Interviewer: The target is a DUF1844 domain-containing protein from Acidobacteriota, or possibly one domain of it: MELSGHSAEELEMTFERFMASLYMTAMLQLGLMQEEGGKPRLDVIGARQTIDTLSLLSEKTKGNLTAAEENFLQNVLYELRMAYVEVTNALTRPPQAPIKGTGTR

The starting design is a minibinder of 73 residues: SADRVRRYFRRHRLPFRWMARKLGGPEGDAAFERLSRAVEAGSPAAEPLFRAMRSKSSPIEQWLIDEALAPLQ

Modelled complex:
């Protein structure tokens, strides 16, 4: 393959490949993926910046994406926003404390 | 083509491991190792393992799997 041809399309950056690279970056920043042999590194600020970059791209590309690209971008945003909330809630949630009376929240 | 799949898998080892662990629960590490062995050996078993993972994956995960499978077509 490498010797017999030039696979420009295989190496070309596409919208989906760019979105996927940002997805993986945010997942690493959220500590949901970790590099082999590395320690988990939680970078909540960086993850928020990556998600905000995707939100900005969504706004700036509105009306200019194919249906497939639009759907892919929406899926990336939904997954990362859910993951961000889950991770940040786990970080800020205090241990569940006993409640003096029943029924009190 | 087997070499391309092997290089792609190694480059994106983290997302494939994460997918296997998420989907396989307690058997996730074993599922990942089975896939890894098939990919490294250039085995035809790699394709059905990728497809089994794909059938339970999110759209983004399916896209990642399809990128690994594309050179096999």
């Amino acid at each position: 393959m490498e010797l017999s041809g030039h696979s420009a399309e295989e190496l070309e950056m596409t919208f989906e490949r760019f979105m996927a690279s940002l997805y993986m970056t945010a997942m690493l920043q959220l500590g949901l993926m970790q590099e082999e042999g590395g320690k988990p590194r939680l970078d909540v600020i960086g993850a928020r910046q990556t998600i905000d970059t995707l939100s900005l791209l969504s706004e700036k590309t509105k009306g200019n994406l194919t249906a497939a690209e639009e759907n892919f971008l929406q899926n990336v945003l939904y997954e990362l926003r859910m993951a961000y909330v889950e991770v940040t809630n786990a970080l800020t949630r205090p241990p569940q404390a006993p409640i003096k009376g029943t029924g009190t929240r | 083509s087997a070499d391309r799949v092997r290089r792609y898998f190694r480059r994106h080892r983290l997302p494939f491991r994460w997918m296997a662990r998420k989907l396989g629960g307690p058997e996730g590490d074993a599922a990942f190792e089975r896939l890894s062995r098939a990919v490294e050996a250039g085995s035809p078993a790699a394709e059905p393992l990728f497809r089994a993972m794909r059938s339970k994956s999110s759209p983004i995960e399916q896209w990642l799997i399809d990128e690994a499978l594309a050179p096999l077509q």

Where do they meet?

Designer: The target offers a largely hydrophobic helical surface, including Ala20, Tyr23, Met24, Met27, Phe72 and Val76, bordered by Glu16, Arg17 and Glu79. Nearby is its loop from Leu32 to Glu36. The binder's first helix reaches that loop, and its fourth lies against the helices. All structures and binding effects here are computed, with no experimental test behind them.

Interviewer: What does Glu67Gln do in the binder's fourth helix?

Designer: It comes out behind in the prediction. Glu67 forms a salt bridge with the target's Arg17, whereas the glutamine variant has no reliable placement on the target. Glutamine is similar in size but neutral, so the charge probably matters.

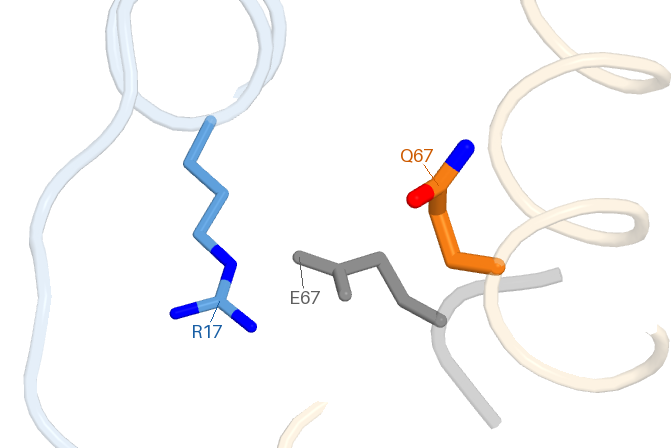
Glu67Gln beside the target's Arg17, with the old side chain gray, the new one orange and target residues blue. These views use one predicted model apiece and draw its polar contacts as dashes; some don't hold up in repeat predictions, and the text doesn't count them.

Interviewer: And Glu61Ala, in the same helix?

Designer: The predicted effect is negative. Glu61 has no consistent contact with the target, yet with alanine the binding position becomes uncertain. The contacts don't explain this.

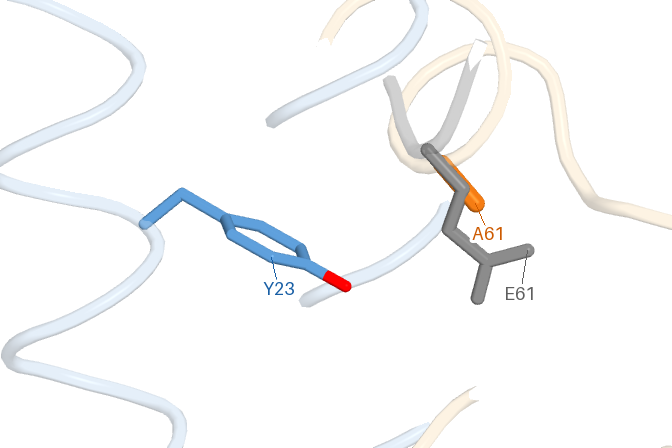
Glu61Ala, shown with the target's Tyr23.

Interviewer: How does Trp63Gln fare?

Designer: It underperforms badly in silico. Trp63 rests against the target's Glu16, Arg17, Ala20 and Phe72, and with glutamine no dependable complex emerges. A smaller, polar side chain presumably cannot replace the ring's broad nonpolar face.

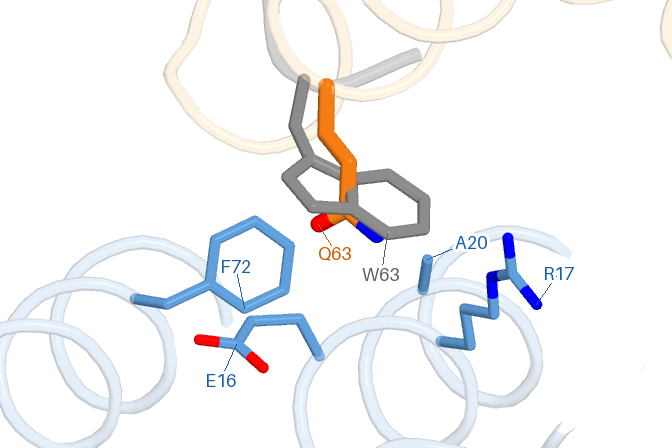
Trp63Gln laid onto the earlier design's pose, with the target's Glu16, Arg17, Ala20 and Phe72.

Interviewer: What about Ile60Asn, one turn earlier?

Designer: That comes out far behind in the prediction. Ile60 nestles among the target's Tyr23, Phe72, Asn75, Val76 and Glu79, while the asparagine variant finds no clear docking position. Burying an amide against aromatic and aliphatic groups likely costs it hydrogen bonds to water with little in return.

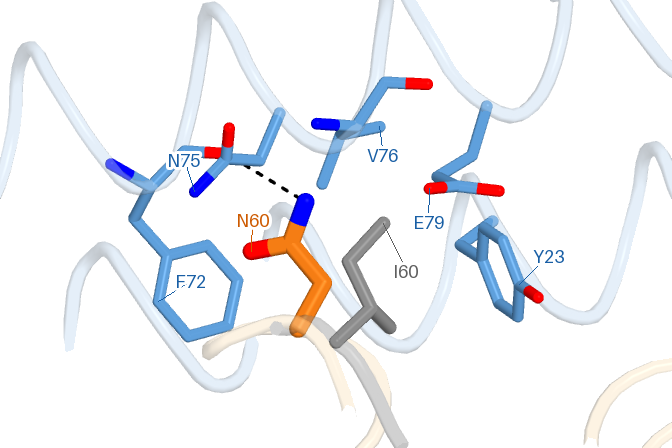
Ile60Asn among the target's Tyr23, Phe72, Asn75, Val76 and Glu79.

Interviewer: In the first helix, what happens with Leu14Ala?

Designer: The predicted effect is strongly positive, making this the best design so far. Leu14 lies against Gln34 and Glu35 in the target's loop, and alanine keeps only the contact with Glu35. Leucine may be too bulky for this polar edge, while alanine still touches it and suits a helix well.

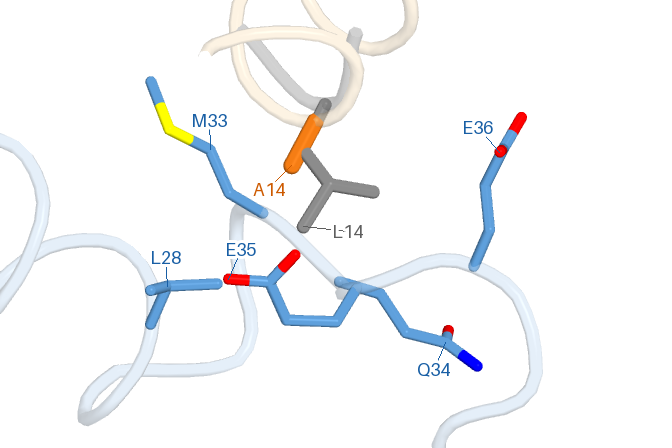
Leu14Ala near the target's Leu28, Met33, Gln34, Glu35 and Glu36.

Interviewer: With Ala14 in place, what does Pro15Leu do?

Designer: It underperforms in silico, so proline stays. Pro15 touches the target's Met24 and Met33. Leucine keeps Met33 but loses Met24, although the binder's Leu64 picks up the target's Tyr23. Proline's compact ring may fit the methionines better, or its backbone constraint may shape this stretch usefully.

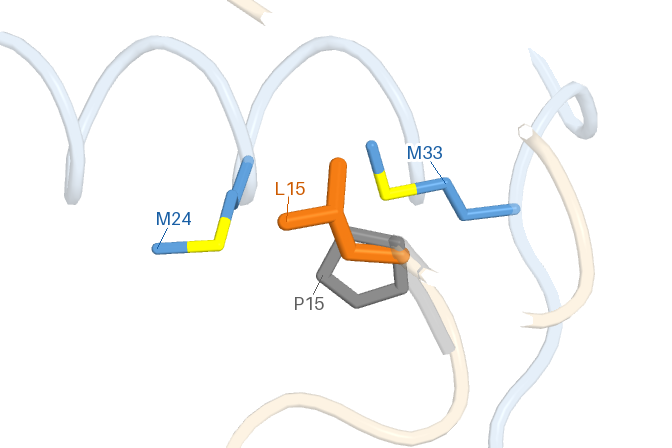
Pro15Leu with the target's Met24 and Met33.

Interviewer: And Ala14Gly?

Designer: It falls far behind in the prediction. Alanine's contact with the target's Glu35 disappears, and glycine only grazes Gln34. Glycine also makes a helix more flexible. Taken with leucine, this suggests the position wants a small side chain, but still needs one.

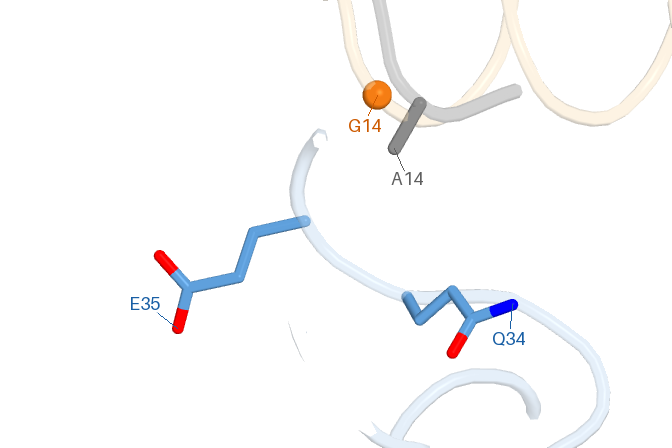
Ala14Gly beside the target's Gln34 and Glu35.

Interviewer: What comes of Arg4Ala/Trp63Phe?

Designer: The pair outperforms in silico and becomes the best design so far. In the first helix, Arg4 touches the target's Glu10 but also sits near its positively charged Arg17. Alanine removes that repulsion and only brushes Glu10. Phe63 keeps tryptophan's partners on the target: Glu16, Arg17, Ala20 and Phe72. Meanwhile, the binder's Glu67 gains packing against that arginine, and its Ile60 loses the target's Asn75. Charge relief or a neater ring fit could be responsible, but neither swap is isolated.

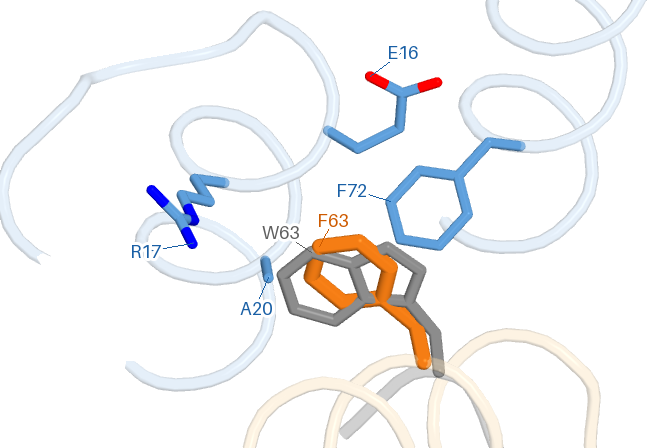
Trp63Phe with the target's Glu16, Arg17, Ala20 and Phe72.

Interviewer: From there, how does Glu61Lys/Phe63Asn do?

Designer: Its predicted effect is strongly negative. Glu61 now sits near the target's Glu79, so lysine might seem a good match, but the variant has no trustworthy pose. Asparagine removes the ring that covers the target's Ala20 and Phe72, echoing Trp63Gln. Glu61Ala also lost ground, however, so either swap could contribute.

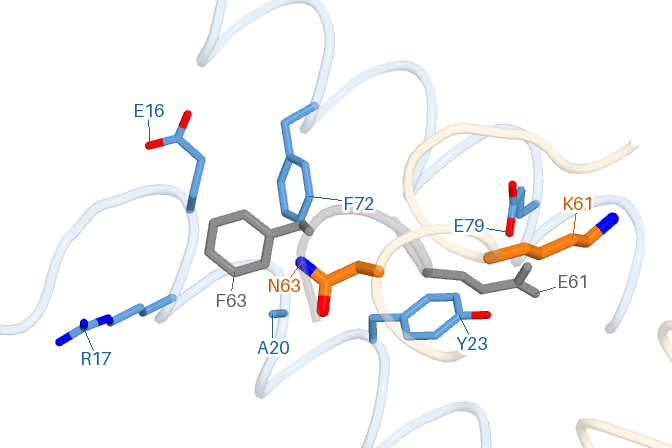
Glu61Lys/Phe63Asn with the target's Glu16, Arg17, Ala20, Tyr23, Phe72 and Glu79.

Interviewer: And Ile60Arg/Glu61Met?

Designer: The prediction puts it far behind. Ile60 here contacts the target's Ala20, Tyr23, Phe72, Val76 and Glu79. Arginine could in principle pair with that glutamate, and methionine removes the like charge near it, yet the binder's placement is unresolved. A long, charged side chain probably suits the hydrophobic patch poorly, though the swaps can't be separated.

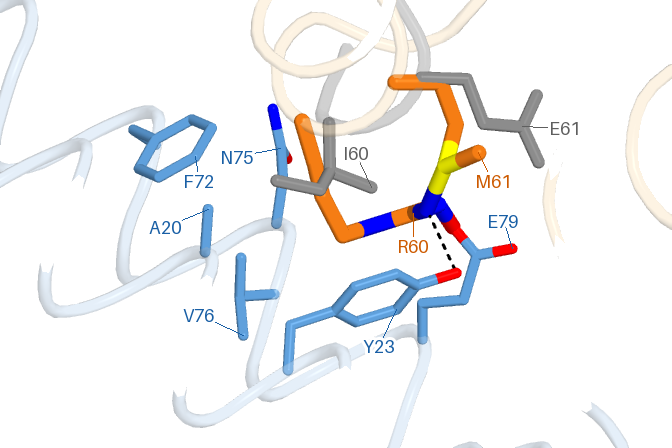
Ile60Arg/Glu61Met with the target's Ala20, Tyr23, Phe72, Asn75, Val76 and Glu79.

Interviewer: What does Phe9His do in the first helix?

Designer: It underperforms in silico. Neither side chain keeps a lasting contact with the target. Elsewhere, the binder's Ile60 regains the target's Asn75, and its Glu61 is no longer near the target's Glu79. Those shifts don't explain the loss, which might arise within the binder's own fold.

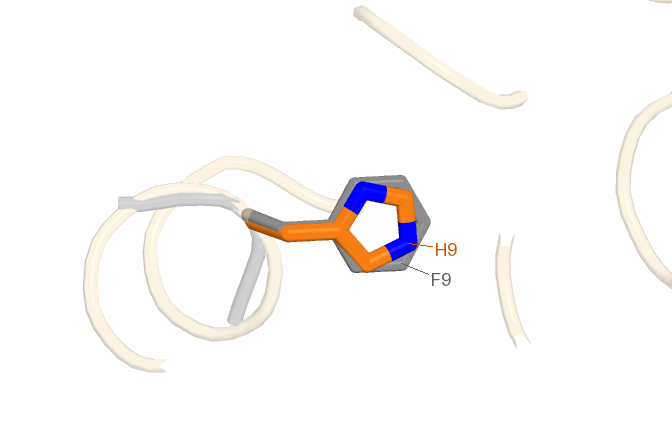
Phe9His, with no target residue close enough to be drawn.

Interviewer: How about Phe63Tyr?

Designer: The predicted effect is negative. Tyrosine keeps the target's Glu16, Ala20 and Phe72, but trades packing against its Arg17 for a hydrogen bond to that residue's backbone. The binder's Ile60 also regains the target's Asn75. The new bond may not repay the cost of taking a hydroxyl out of water.

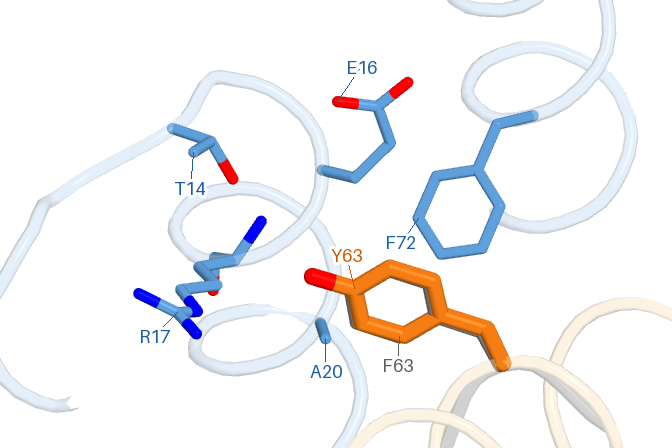
Phe63Tyr with the target's Thr14, Glu16, Arg17, Ala20 and Phe72.

Interviewer: What does Ile60Asn do now that the binder carries Ala4, Ala14 and Phe63?

Designer: It again underperforms by a wide margin in silico. Isoleucine's fit against the target's Ala20, Tyr23, Phe72, Val76 and Glu79 gives way to an uncertain pose. The retained swaps apparently don't relieve the need for a hydrophobic residue here.

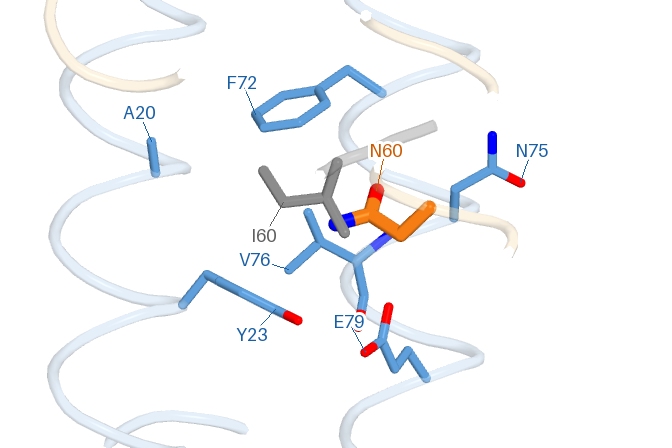
Ile60Asn with the target's Ala20, Tyr23, Phe72, Asn75, Val76 and Glu79.

Interviewer: And Leu64Phe, in the fourth helix?

Designer: It comes out ahead in the prediction and is now the best design so far. Leu64 touches the target's Met24, while phenylalanine lies against its Ala20 and Tyr23 instead. The broader ring plausibly covers the small alanine and adds aromatic contact with the tyrosine, extending the patch formed by the binder's Ile60 and Phe63.

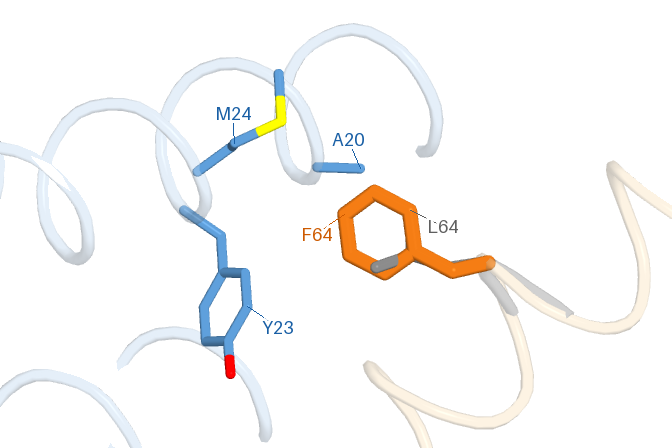
Leu64Phe with the target's Ala20, Tyr23 and Met24.

Interviewer: What about Arg17Ile/Glu67Arg, where Arg17 is the binder's own?

Designer: The predicted effect is strongly negative. The binder's Arg17, in the first helix, forms a salt bridge with the target's Glu36, and isoleucine holds no contact there. At position 67, the salt bridge to the target's Arg17 becomes a meeting of positive charges. The binder's Arg7 also loses packing with the target's His6, and its His12 with Met24. New contacts, from the binder's Ala14 to the target's Met33 and a backbone hydrogen bond between its Ile60 and the target's Asn75, seem not to compensate.

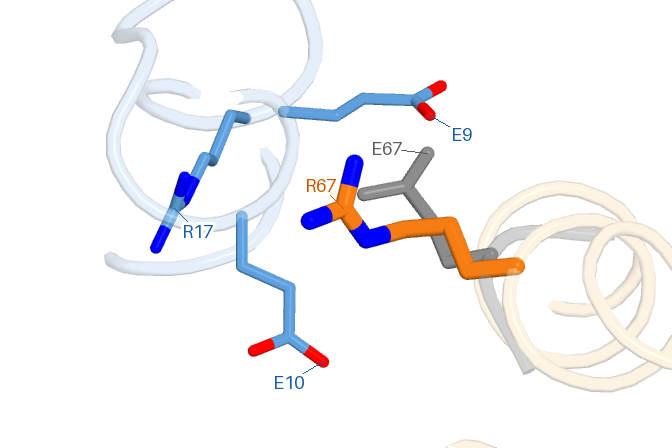
Glu67Arg with the target's Glu9, Glu10 and Arg17.

Interviewer: How does Ile60Glu fare?

Designer: It lands far behind in the prediction, and the model cannot settle on an arrangement. Isoleucine's hydrophobic contact with the target's Tyr23, Phe72 and Val76 would be replaced by a negative charge, close to its Glu79 as well. Every polar or charged replacement tried here points to the same need for a nonpolar side chain.

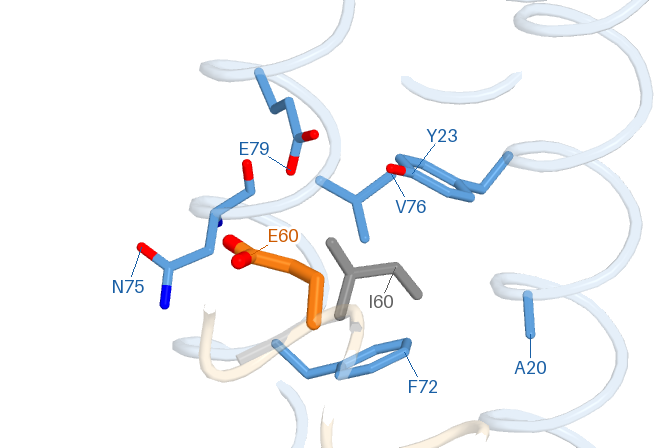
Ile60Glu with the target's Ala20, Tyr23, Phe72, Asn75, Val76 and Glu79.

Interviewer: And Glu67Arg by itself?

Designer: It underperforms in silico. Arginine still touches the target's Arg17, but repulsion replaces the salt bridge, and the binder's His12 loses the target's Met24. Along with Glu67Gln, this argues for an acid here. The drop is smaller than with Arg17Ile/Glu67Arg, suggesting that the binder's Arg17 contributes too.

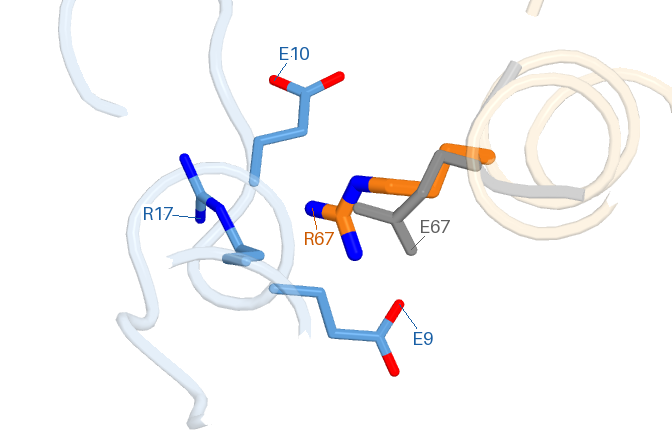
Glu67Arg as a single swap, with the target's Glu9, Glu10 and Arg17.

Interviewer: Which design is best overall?

Designer: The one carrying Arg4Ala/Leu14Ala/Trp63Phe/Leu64Phe. It comes out far ahead of the start in the prediction, with a confidently modeled interface. Its sequence is: SADAVRRYFRRHRAPFRWMARKLGGPEGDAAFERLSRAVEAGSPAAEPLFRAMRSKSSPIEQFFIDEALAPLQ

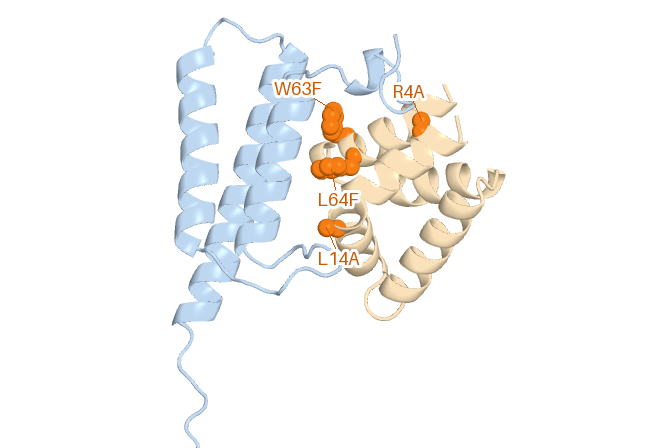
The whole final complex, with the target pale blue, the binder pale orange and side chains that differ from the start as orange spheres.

Interviewer: So what does this target want from a binder?

Designer: The predictions favor a hydrophobic cluster on the binder's fourth helix: Ile60 against the target's Tyr23, Phe72 and Val76, Phe63 over Ala20 and Phe72, and Phe64 against Ala20 and Tyr23. Around it they favor complementary charges, with the binder's Glu67 facing the target's Arg17 and, less directly shown, the binder's Arg17 facing the target's Glu36.

In the first helix, they favor a small alanine at 14 and proline at 15, against the target's Met24 and Met33. The binder's Arg7, His12, Arg13, Trp18 and Pro59 also make modeled contacts, but no swap probes them. Ala4 is supported only together with Phe63.

The predictions disfavor polar or charged residues at 60, an amide or added hydroxyl at 63, a neutral or positive residue at 67, and leucine or glycine at 14. They also favor keeping the binder's Phe9 and Glu61, although direct contacts don't explain why.